Designing a nanobody against an archaeal DUF190 protein

This site poses a problem of mixed chemistry. Helices rich in acidic side chains lie beside strands, with nonpolar residues scattered across both. Covering nonpolar surface can pay, but stripping water from a charged group is costly unless the binder offers something in return. The target is a DUF190 domain-containing protein from Archaea, possibly just one domain of it, and the binder is a 118-residue nanobody. All structures and binding outcomes here come from computer prediction, not measurement.

Target sequence: MNKIRTGALISFKVAGKNNHTKINRFCRDFYGYNDKSNKGKYIYKRDGFLNRYPHIKVQRGLIIIRIEDAEEIITLLEKYDAEIFMREIILLHADTEALNRSLNEKHTKKHMLNELE

Starting nanobody: QVQLQESGGGLVQAGGSLRLSCAASAAIFSMNFMGWYRQAPGKERAAAAAASRYGPARAADSVKGRFTISRDNAKNTVYLQMNSLKPEDTAVYYCAARNFSEPRRRYWGQGTQVTVSS

The predicted pose of the binder on its target:
């Protein structure tokens, strides 16, 4: 019997419609940003918190992650007083492959991540 | 009242095995998500293994192949089988449950200490 693969769908919105600075800081911290130095001569990518985890960015404020990563993500979202909606979802094959690619890009390792599982 | 209670922690030599138990109330056990988390001294709590009620179990990358989560529906109990233990597995282990429709609500046990000696 094939096991159904599941993940966490998380929708979130940072409160503060009149607080543009708070929303911008959240986006930089969570998603990352391009950091310009030497008056724009060099551009450095600064990874956000989300880049620490395999994920699918479905759209702004909506992600799919592994079930085991949910506590850390929710904890961070709470620090920014985000409105949070979460559901367990059935992963399509393409979703599973996208999560695996995201994991491999996060860690540039020679040997494969635990396919023996 | 106590809704989650871990047991089975203790001292074990490296390479050994240990099985943790988490007795849950019927209400908690009926939730679709249960997992084991651990917190080593000076570190943040991190996932060790998790499963939804209907989905496959998944161990965290650091313990994959060594830890297995399982359920006993007759006893409302979730287990963590830990094999090939290493000193870095030393931590307080917590059983947790989550209601998917209440993402901010946390249901945690009190924790059980696991110490792995060289």
């Amino acid at each position: 019997m094939n096991k159904i693969r599941t993940g966490a769908l998380i929708s979130f919105k940072v409160a503060g419609k009149n607080n543009h600075t708070k929303i911008n800081r959240f986006c930089r911290d969570f998603y990352g940003y391009n950091d310009k130095s030497n008056k724009g001569k060099y551009i450095y990518k600064r990874d956000g918190f989300l880049n620490r985890y395999p994920h699918i960015k479905v759209q702004r404020g909506l992600i799919i992650i592994r079930i085991e990563d949910a506590e850390e993500i929710i904890t961070l979202l709470e620090k920014y007083d985000a409105e949070i909606f979460m559901r367990e979802i059935i992963l399509l094959h393409a979703d599973t492959e996208a999560l695996n690619r995201s994991l491999n890009e996060k860690h540039t390792k020679k040997h494969m991540l635990n396919e023996l599982e | 009242q106590v809704q989650l209670q871990e047991s089975g922690g203790g001292l074990v030599q490296a390479g050994g095995s240990l099985r943790l138990s988490c007795a849950a109330s019927a209400a908690i056990f009926s939730m679709n998500f249960m997992g084991w988390y651990r917190q080593a001294p000076g570190k943040e709590r991190a996932a060790a293994a998790a499963a939804s009620r209907y989905g496959p179990a998944r161990a965290a990358d650091s313990v994959k192949g060594r830890f297995t989560i399982s359920r006993d529906n007759a006893k409302n109990t979730v287990y963590l089988q830990m094999n090939s233990l290493k000193p870095e597995d030393t931590a307080v282990y917590y059983c947790a449950a989550r209601n998917f429709s209440e993402p901010r609500r946390r249901y945690w046990g009190q924790g059980t200490q696991v110490t792995v000696s060289s």

Numbering runs sequentially along each chain, not by an antibody scheme. Residues belong to the nanobody unless labelled as the target's, and CDR1, CDR2 and CDR3 are its binding loops. Each design modifies the current lead, the best sequence so far. The starting nanobody is the first lead, and the model cannot place it reliably on the target.

Q: How does design 1, p.Arg104Tyr in CDR3, compare with the start?

A: It scores about level. Trading a positive charge for an aromatic ring leaves the placement uncertain, with no contacts to interpret. The change is dropped.

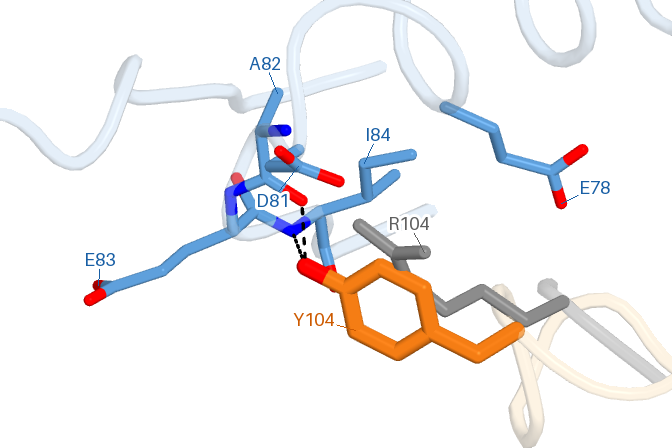
p.Arg104Tyr near target Glu78, Asp81 and Ile84, with the old side chain gray, the new one orange and target residues blue, as in all close-ups. Here and below, any dashes link polar atoms that lie close in one sampled model; the discussion ignores those that don't recur across predictions.

Q: What does p.Ala50Arg in CDR2 do in design 2?

A: The calculation is essentially indifferent. A long positive side chain might seem suited to an acidic surface, but no dependable binding mode emerges. Ala50 stays.

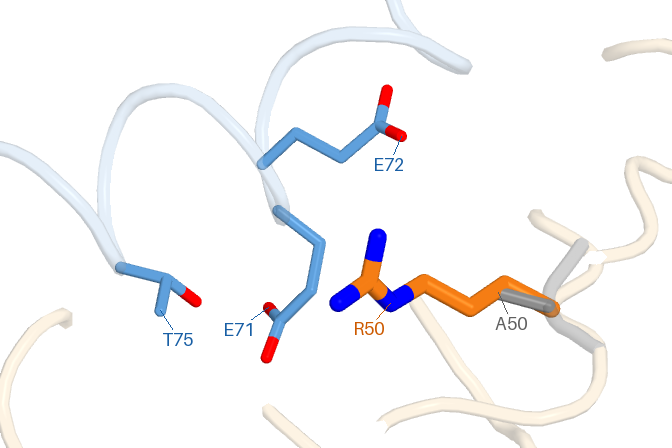
p.Ala50Arg with target Glu71, Glu72 and Thr75, the old binder overlaid on the new pose.

Q: Design 3 alters CDR1 and CDR2 with p.Phe33Gly + p.Arg58Trp. What follows?

A: It is predicted to bind worse. One change removes a ring and the other replaces a charge with a bulky ring. Neither complex is well defined, so the cause is unclear, and both changes are discarded.

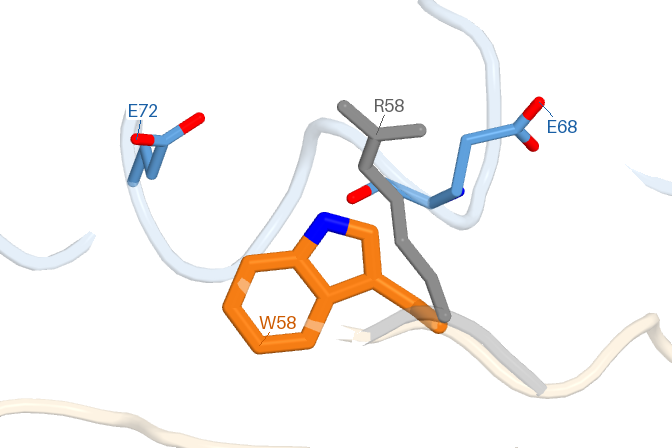
p.Arg58Trp with target Glu68 and Glu72, the old binder overlaid on the new pose.

Q: How does design 4 fare with p.Phe100His in CDR3?

A: It scores below the start. Histidine is smaller and more polar, so this position may prefer a nonpolar ring, though no trustworthy contacts confirm that. Phe100 remains.

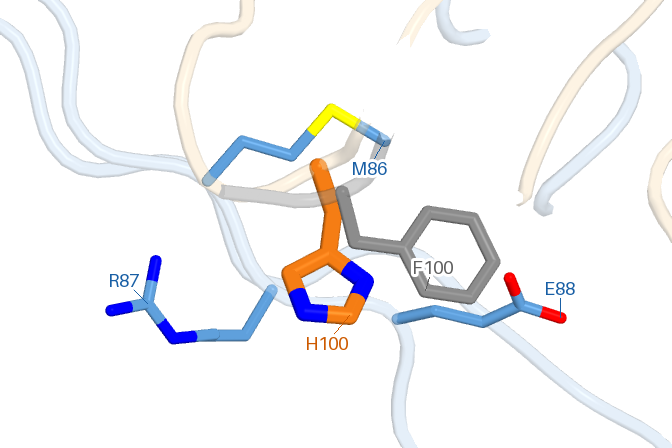
p.Phe100His with target Met86, Arg87 and Glu88.

Q: What about design 5, p.Asn32Tyr + p.Arg98His + p.Phe100Tyr, across CDR1 and CDR3?

A: The combination is disfavored by the calculation. It adds a ring at 32, largely removes the charge at 98 and adds a hydroxyl at 100. With the placement still unresolved, none can be singled out, and none is kept.

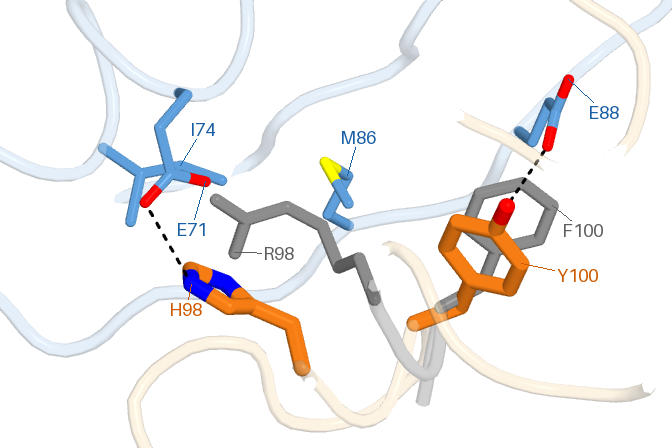
p.Phe100Tyr and p.Arg98His with target Glu71, Ile74, Met86 and Glu88.

Q: Design 6 makes only p.Arg98Ala in CDR3. What is expected?

A: The change is expected to hurt. Although the geometry remains uncertain, this isolated loss suggests that the length or charge of arginine matters here. Arg98 stays.

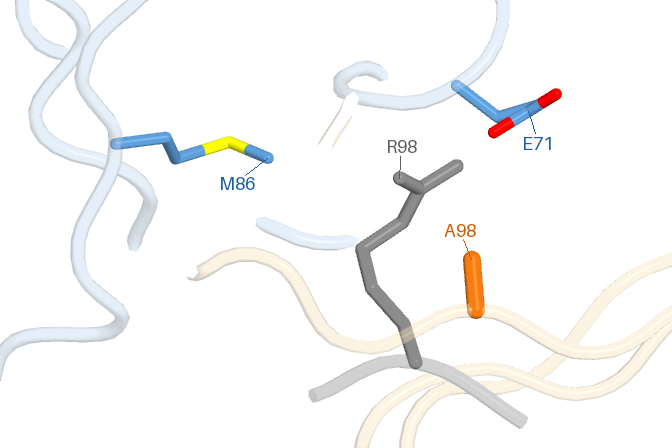
p.Arg98Ala with target Glu71 and Met86.

Q: Where does p.Tyr54Asp in CDR2 put design 7?

A: It scores above the start and becomes the current lead. The model now places the nanobody with some confidence. Asp54 itself lies near target Glu88, a pairing of like charges that would ordinarily repel, so its contacts do not explain the gain.

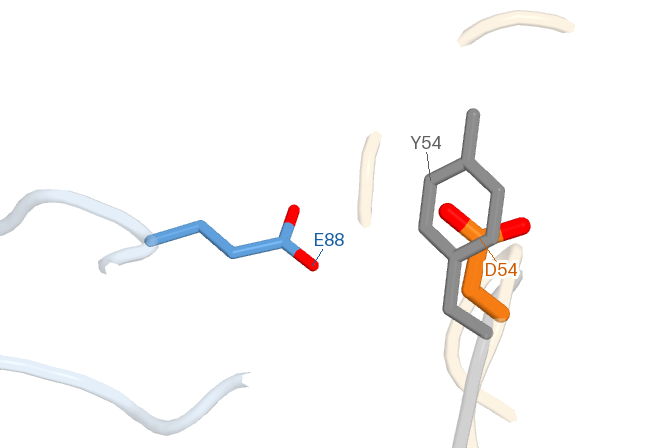
p.Tyr54Asp with target Glu88, the old binder overlaid on the new pose.

Q: Design 8 brings p.Pro103Val + p.Arg104Ser into CDR3. How does it compare?

A: Predicted binding is about unchanged. Val103 keeps proline's contacts with target Ile84 and Met86 and also reaches target Ile74. Ser104 gives up arginine's salt bridge to target Asp81 and hydrogen bond to the backbone of target Ala82, while Ser52 leaves target Ile67. Gains and losses may cancel. Design 7 remains the current lead.

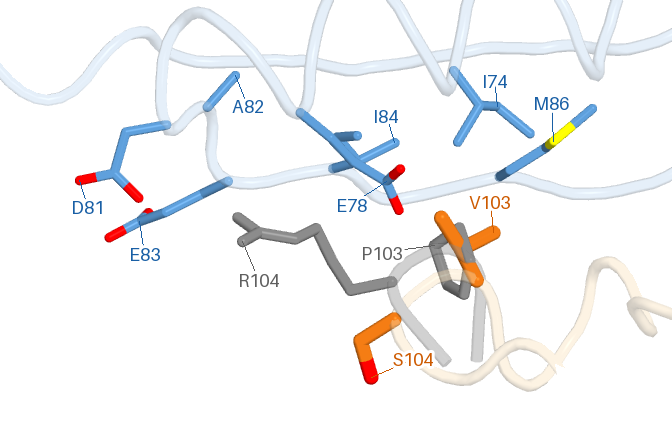
p.Pro103Val and p.Arg104Ser with target Ile74, Asp81, Ala82, Ile84 and Met86.

Q: What is the effect of p.Phe100Ile in CDR3, design 9?

A: It is predicted to destabilize the complex. Phe100 rests against target Ile67, Ala70, Met86, Arg87 and Glu88, spanning helix and strand, whereas the isoleucine version has no reliable placement. Nonpolar character alone seems insufficient, and the broad, flat ring probably matters. The change is rejected.

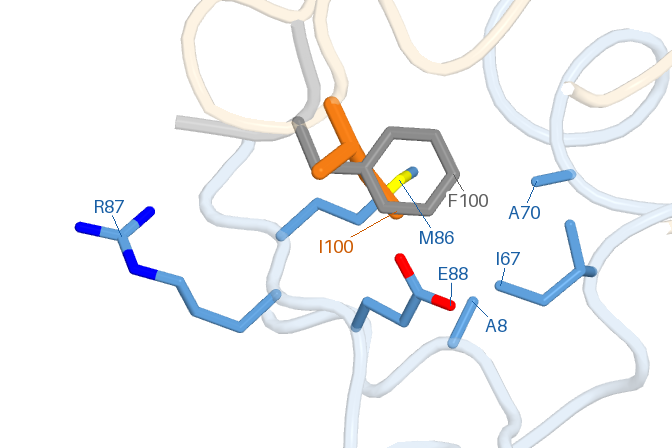
p.Phe100Ile with target Ile67, Ala70, Met86 and Glu88.

Q: Design 10 reverses a CDR2 charge with p.Arg58Glu. What happens?

A: It is predicted to bind far worse. Arg58 forms salt bridges with target Asp69 and Glu72 and lies along target Glu68, hydrogen bonding to its backbone. Despite nearby target Arg66, this patch is mostly negative and would presumably repel glutamate. The defined binding mode disappears, and Arg58 is retained.

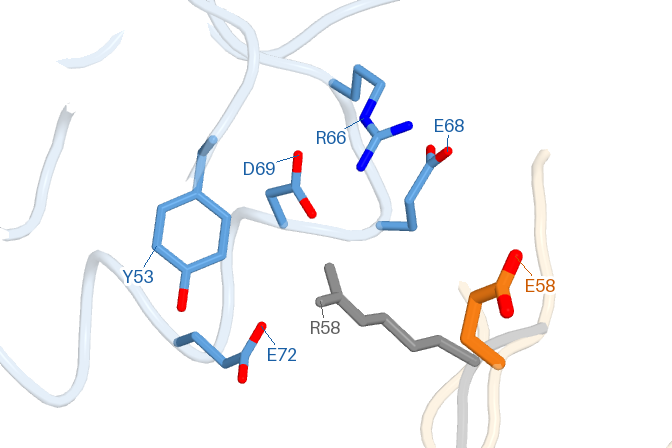
p.Arg58Glu with target Arg66, Glu68, Asp69 and Glu72, the variant overlaid on the earlier pose.

Q: How does design 11, p.Arg98His + p.Pro103Ile in CDR3, turn out?

A: The calculation strongly disfavors it, and it is set aside. In the current lead, Arg98 pairs with target Glu71 and Glu78 and touches target Ile74, while Pro103 meets target Ile84 and Met86. The variant cannot be placed with confidence. Short, mostly neutral histidine is a plausible cause, consistent with design 6, but Ile103 may contribute.

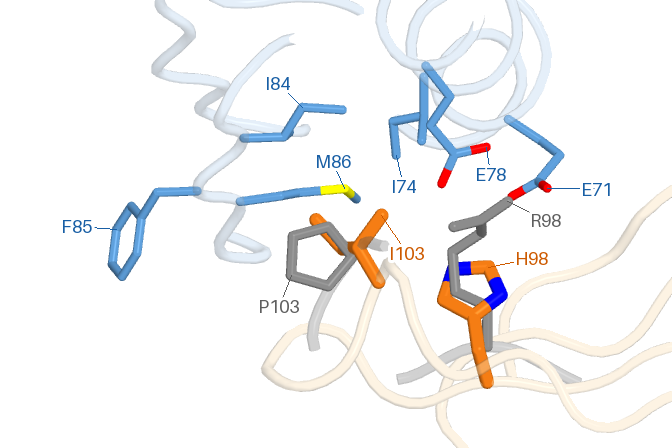
p.Pro103Ile and p.Arg98His with target Glu71, Glu78, Ile84 and Met86.

Q: What comes of p.Asn32Asp + p.Asn99Ser + p.Arg105Val, in CDR1 and CDR3, in design 12?

A: It scores far below the current lead. Asn32 hydrogen bonds to target Glu88, and aspartate would turn that into an encounter between acids. Asn99 and Arg105 make no consistent target contact but could support the loop, so blame remains shared. The placement becomes uncertain, and nothing carries forward.

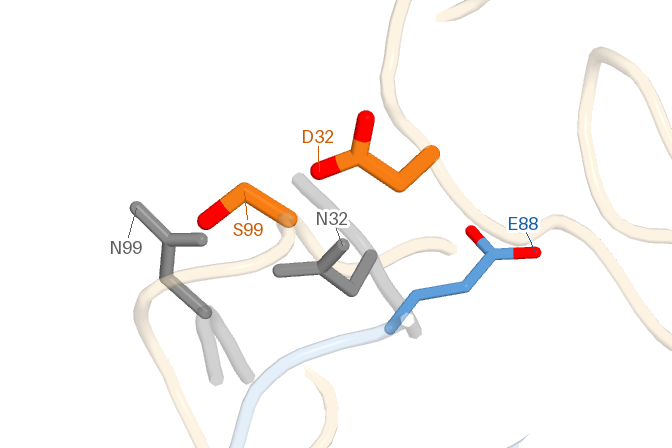
p.Asn32Asp and p.Asn99Ser with target Glu88.

Q: Design 13 tries p.Asn32Asp + p.Ser101Glu + p.Arg106Lys in the same loops. What is the result?

A: The set is expected to hurt. Besides the acid at 32, it adds another where Ser101 grazes target Met86 and Arg87. Lysine keeps the charge of Arg106 but may not reproduce its salt bridge to target Glu71 and hydrogen bond to target Thr75. No clear arrangement survives to separate these effects, and the set is dropped.

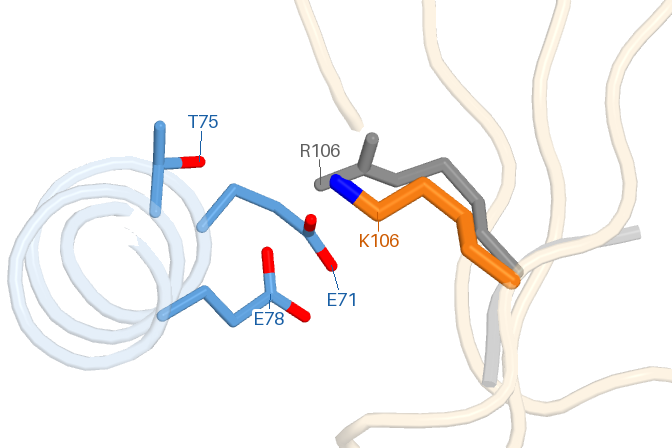
p.Arg106Lys with target Glu71, Thr75 and Glu78.

Q: And design 14, with p.Phe100Leu + p.Arg106Asn in CDR3?

A: A large destabilization is predicted. Leucine lacks the ring that spans target Ile67 and Met86, and neutral asparagine cannot form a salt bridge with target Glu71. Either could explain why the model no longer settles on a position. Design 7 still leads.

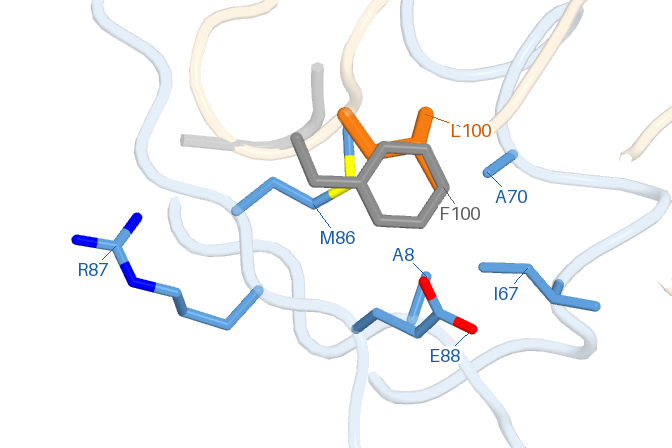
p.Phe100Leu with target Ile67, Ala70, Met86 and Glu88.

Q: Design 15 combines p.Phe33Leu in CDR1 with p.Ala57Thr in CDR2. How does it do?

A: It is predicted to bind far better and becomes the current lead. Phe33 lies against target Glu71, and Leu33 keeps that contact while adding target Ile67, perhaps because a smaller, flexible side chain fits more snugly. Thr57 brushes target Glu68, where alanine had no lasting contact. Asp54 also gains a hydrogen bond to target Thr6, and Arg58 meets target Tyr53. The credit belongs to the pair.

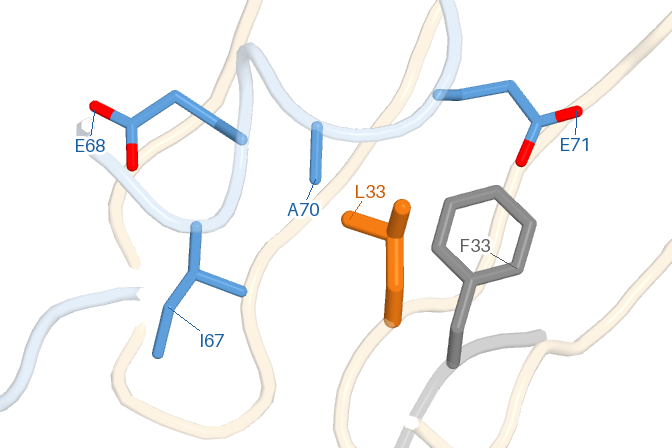
p.Phe33Leu with target Ile67, Glu68, Ala70 and Glu71.

Q: What does p.Leu33Asn + p.Ser52Val + p.Arg98Tyr, touching all three loops, do in design 16?

A: It falls far below the current lead in score and is discarded. Leu33 and Ser52 both contact target Ile67, and the changes make the first polar and the second bulkier. Tyrosine cannot replace the salt bridges from Arg98 to target Glu71 and Glu78. Any of these could account for the now ill-defined complex.

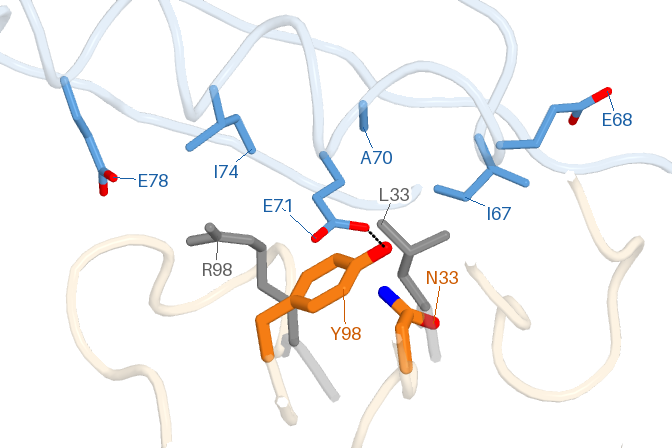
p.Arg98Tyr and p.Leu33Asn with target Ile67, Glu71, Ile74 and Glu78.

Q: Design 17 also spans all three loops, with p.Asn32Pro + p.Pro56Gly + p.Pro103Val. What is the verdict?

A: The calculation favors it, making it the current lead. Pro32 trades asparagine's hydrogen bond to target Glu88 for packing against that residue and target Ile67. Gly56 still skims target Glu68 but loses proline's light touch on target Arg5. Val103 holds target Ile84 but not Met86.

Elsewhere, framework Glu44 gains a salt bridge to target Lys79 and Ala50 meets target Glu68. Asp54 gains a hydrogen bond to the backbone of target Thr6 and is no longer close to target Glu88. Leu33 loses target Glu71, and Arg98 loses its bridge to target Glu78. Moving the prolines may reshape the loops for a better overall fit, but no single change is isolated.

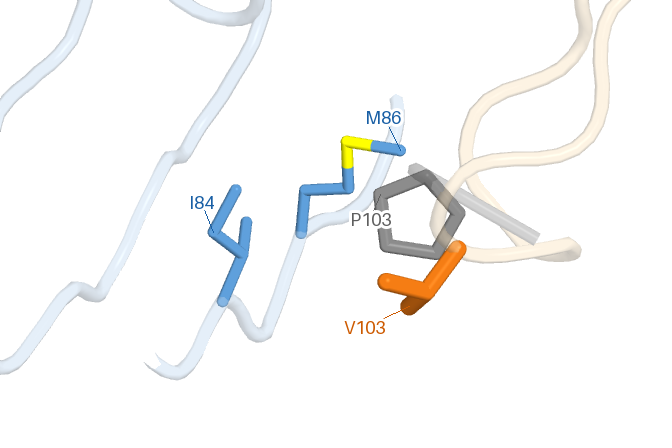
p.Pro103Val with target Ile84 and Met86.

Q: How does design 18 fare with p.Leu33Ile + p.Phe100Arg + p.Ser101Asp in CDR1 and CDR3?

A: It is expected to hurt greatly. Ile33 keeps target Ile67 and adds target Glu71, Asp101 forms a new salt bridge with target Arg87, and Val103 reaches target Phe85. However, Arg100 only grazes target Met86, Arg87 and Glu88, abandoning phenylalanine's contacts with target Ala8, Ile67 and Ala70. Ala50, Arg58 and Arg106 also lose some packing. The missing ring probably outweighs the new ion pair, and design 17 stays.

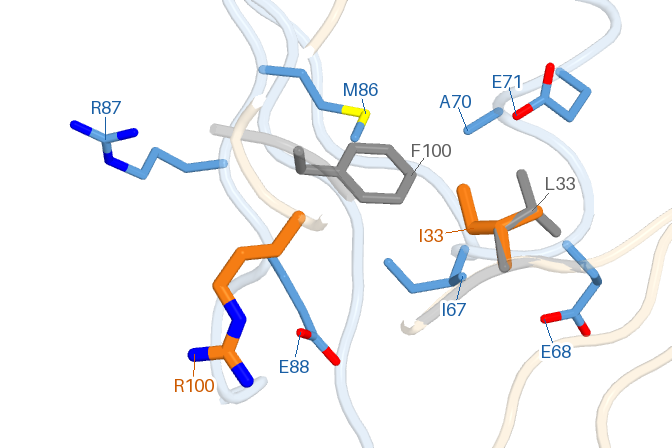
p.Phe100Arg and p.Leu33Ile with target Ile67, Glu71, Met86 and Glu88.

Q: Design 19 carries p.Pro32Trp + p.Ala50Asn + p.Phe100Gln, one in each loop. What is predicted?

A: It is predicted to bind far worse and is not kept. Tryptophan may crowd the spot where Pro32 meets target Ile67 and Glu88, asparagine needs more room than Ala50 beside target Glu68, and polar glutamine replaces the ring at 100. With no credible placement for the variant, these remain inferences.

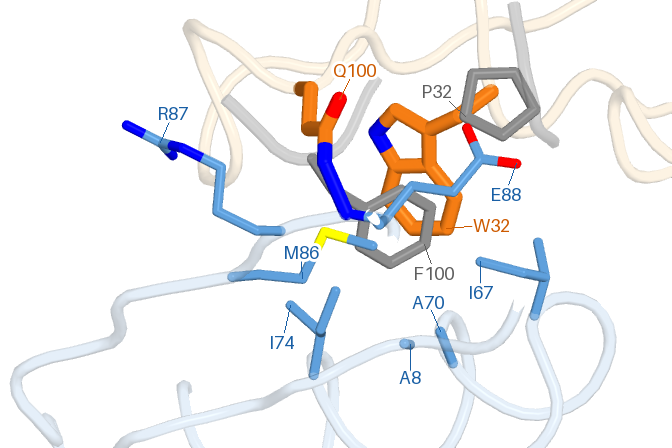
p.Phe100Gln and p.Pro32Trp with target Ile67, Ala70, Met86 and Glu88.

The best overall is design 17, which carries p.Asn32Pro + p.Phe33Leu + p.Tyr54Asp + p.Pro56Gly + p.Ala57Thr + p.Pro103Val. It scores far above the start, with a moderately confident predicted interface.

Final nanobody: QVQLQESGGGLVQAGGSLRLSCAASAAIFSMPLMGWYRQAPGKERAAAAAASRDGGTRAADSVKGRFTISRDNAKNTVYLQMNSLKPEDTAVYYCAARNFSEVRRRYWGQGTQVTVSS

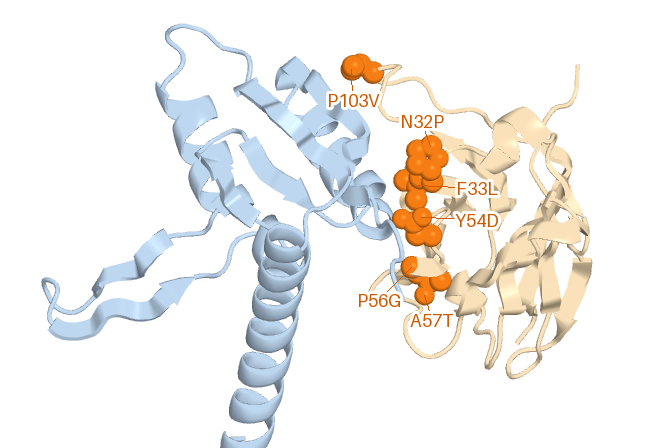
The whole final complex, with the target pale blue, the binder pale orange and side chains that differ from the start as orange spheres.

For this target, the predictions favor a nonpolar center flanked by positive charges. Phe100 covers target Ala8, Ile67, Ala70 and Met86, and every design replacing it scores lower. Compact, nonpolar Pro32 and Leu33 join it at target Ile67, and Val103 covers target Ile84, although these three are supported only in combination with other changes.

Around that center, the model favors arginines facing acids. Arg58 pairs with target Asp69 and Glu72, and Arg98 with target Glu71, and single changes support both. Arg106 bridges target Glu71 and Glu78, while Arg53 meets target Glu88. Arg104 also reaches target Glu78 but appears more tolerant of replacement. Acids have a place where they find partners, as Asp54 does with target Thr6 and Glu44 with target Lys79.

The calculations argue against giving up the phenylalanine at 100, reversing the charge at 58 or removing the arginine at 98. More tentatively, they disfavor an acid or a bulky ring at 32, and trading central packing for an extra salt bridge.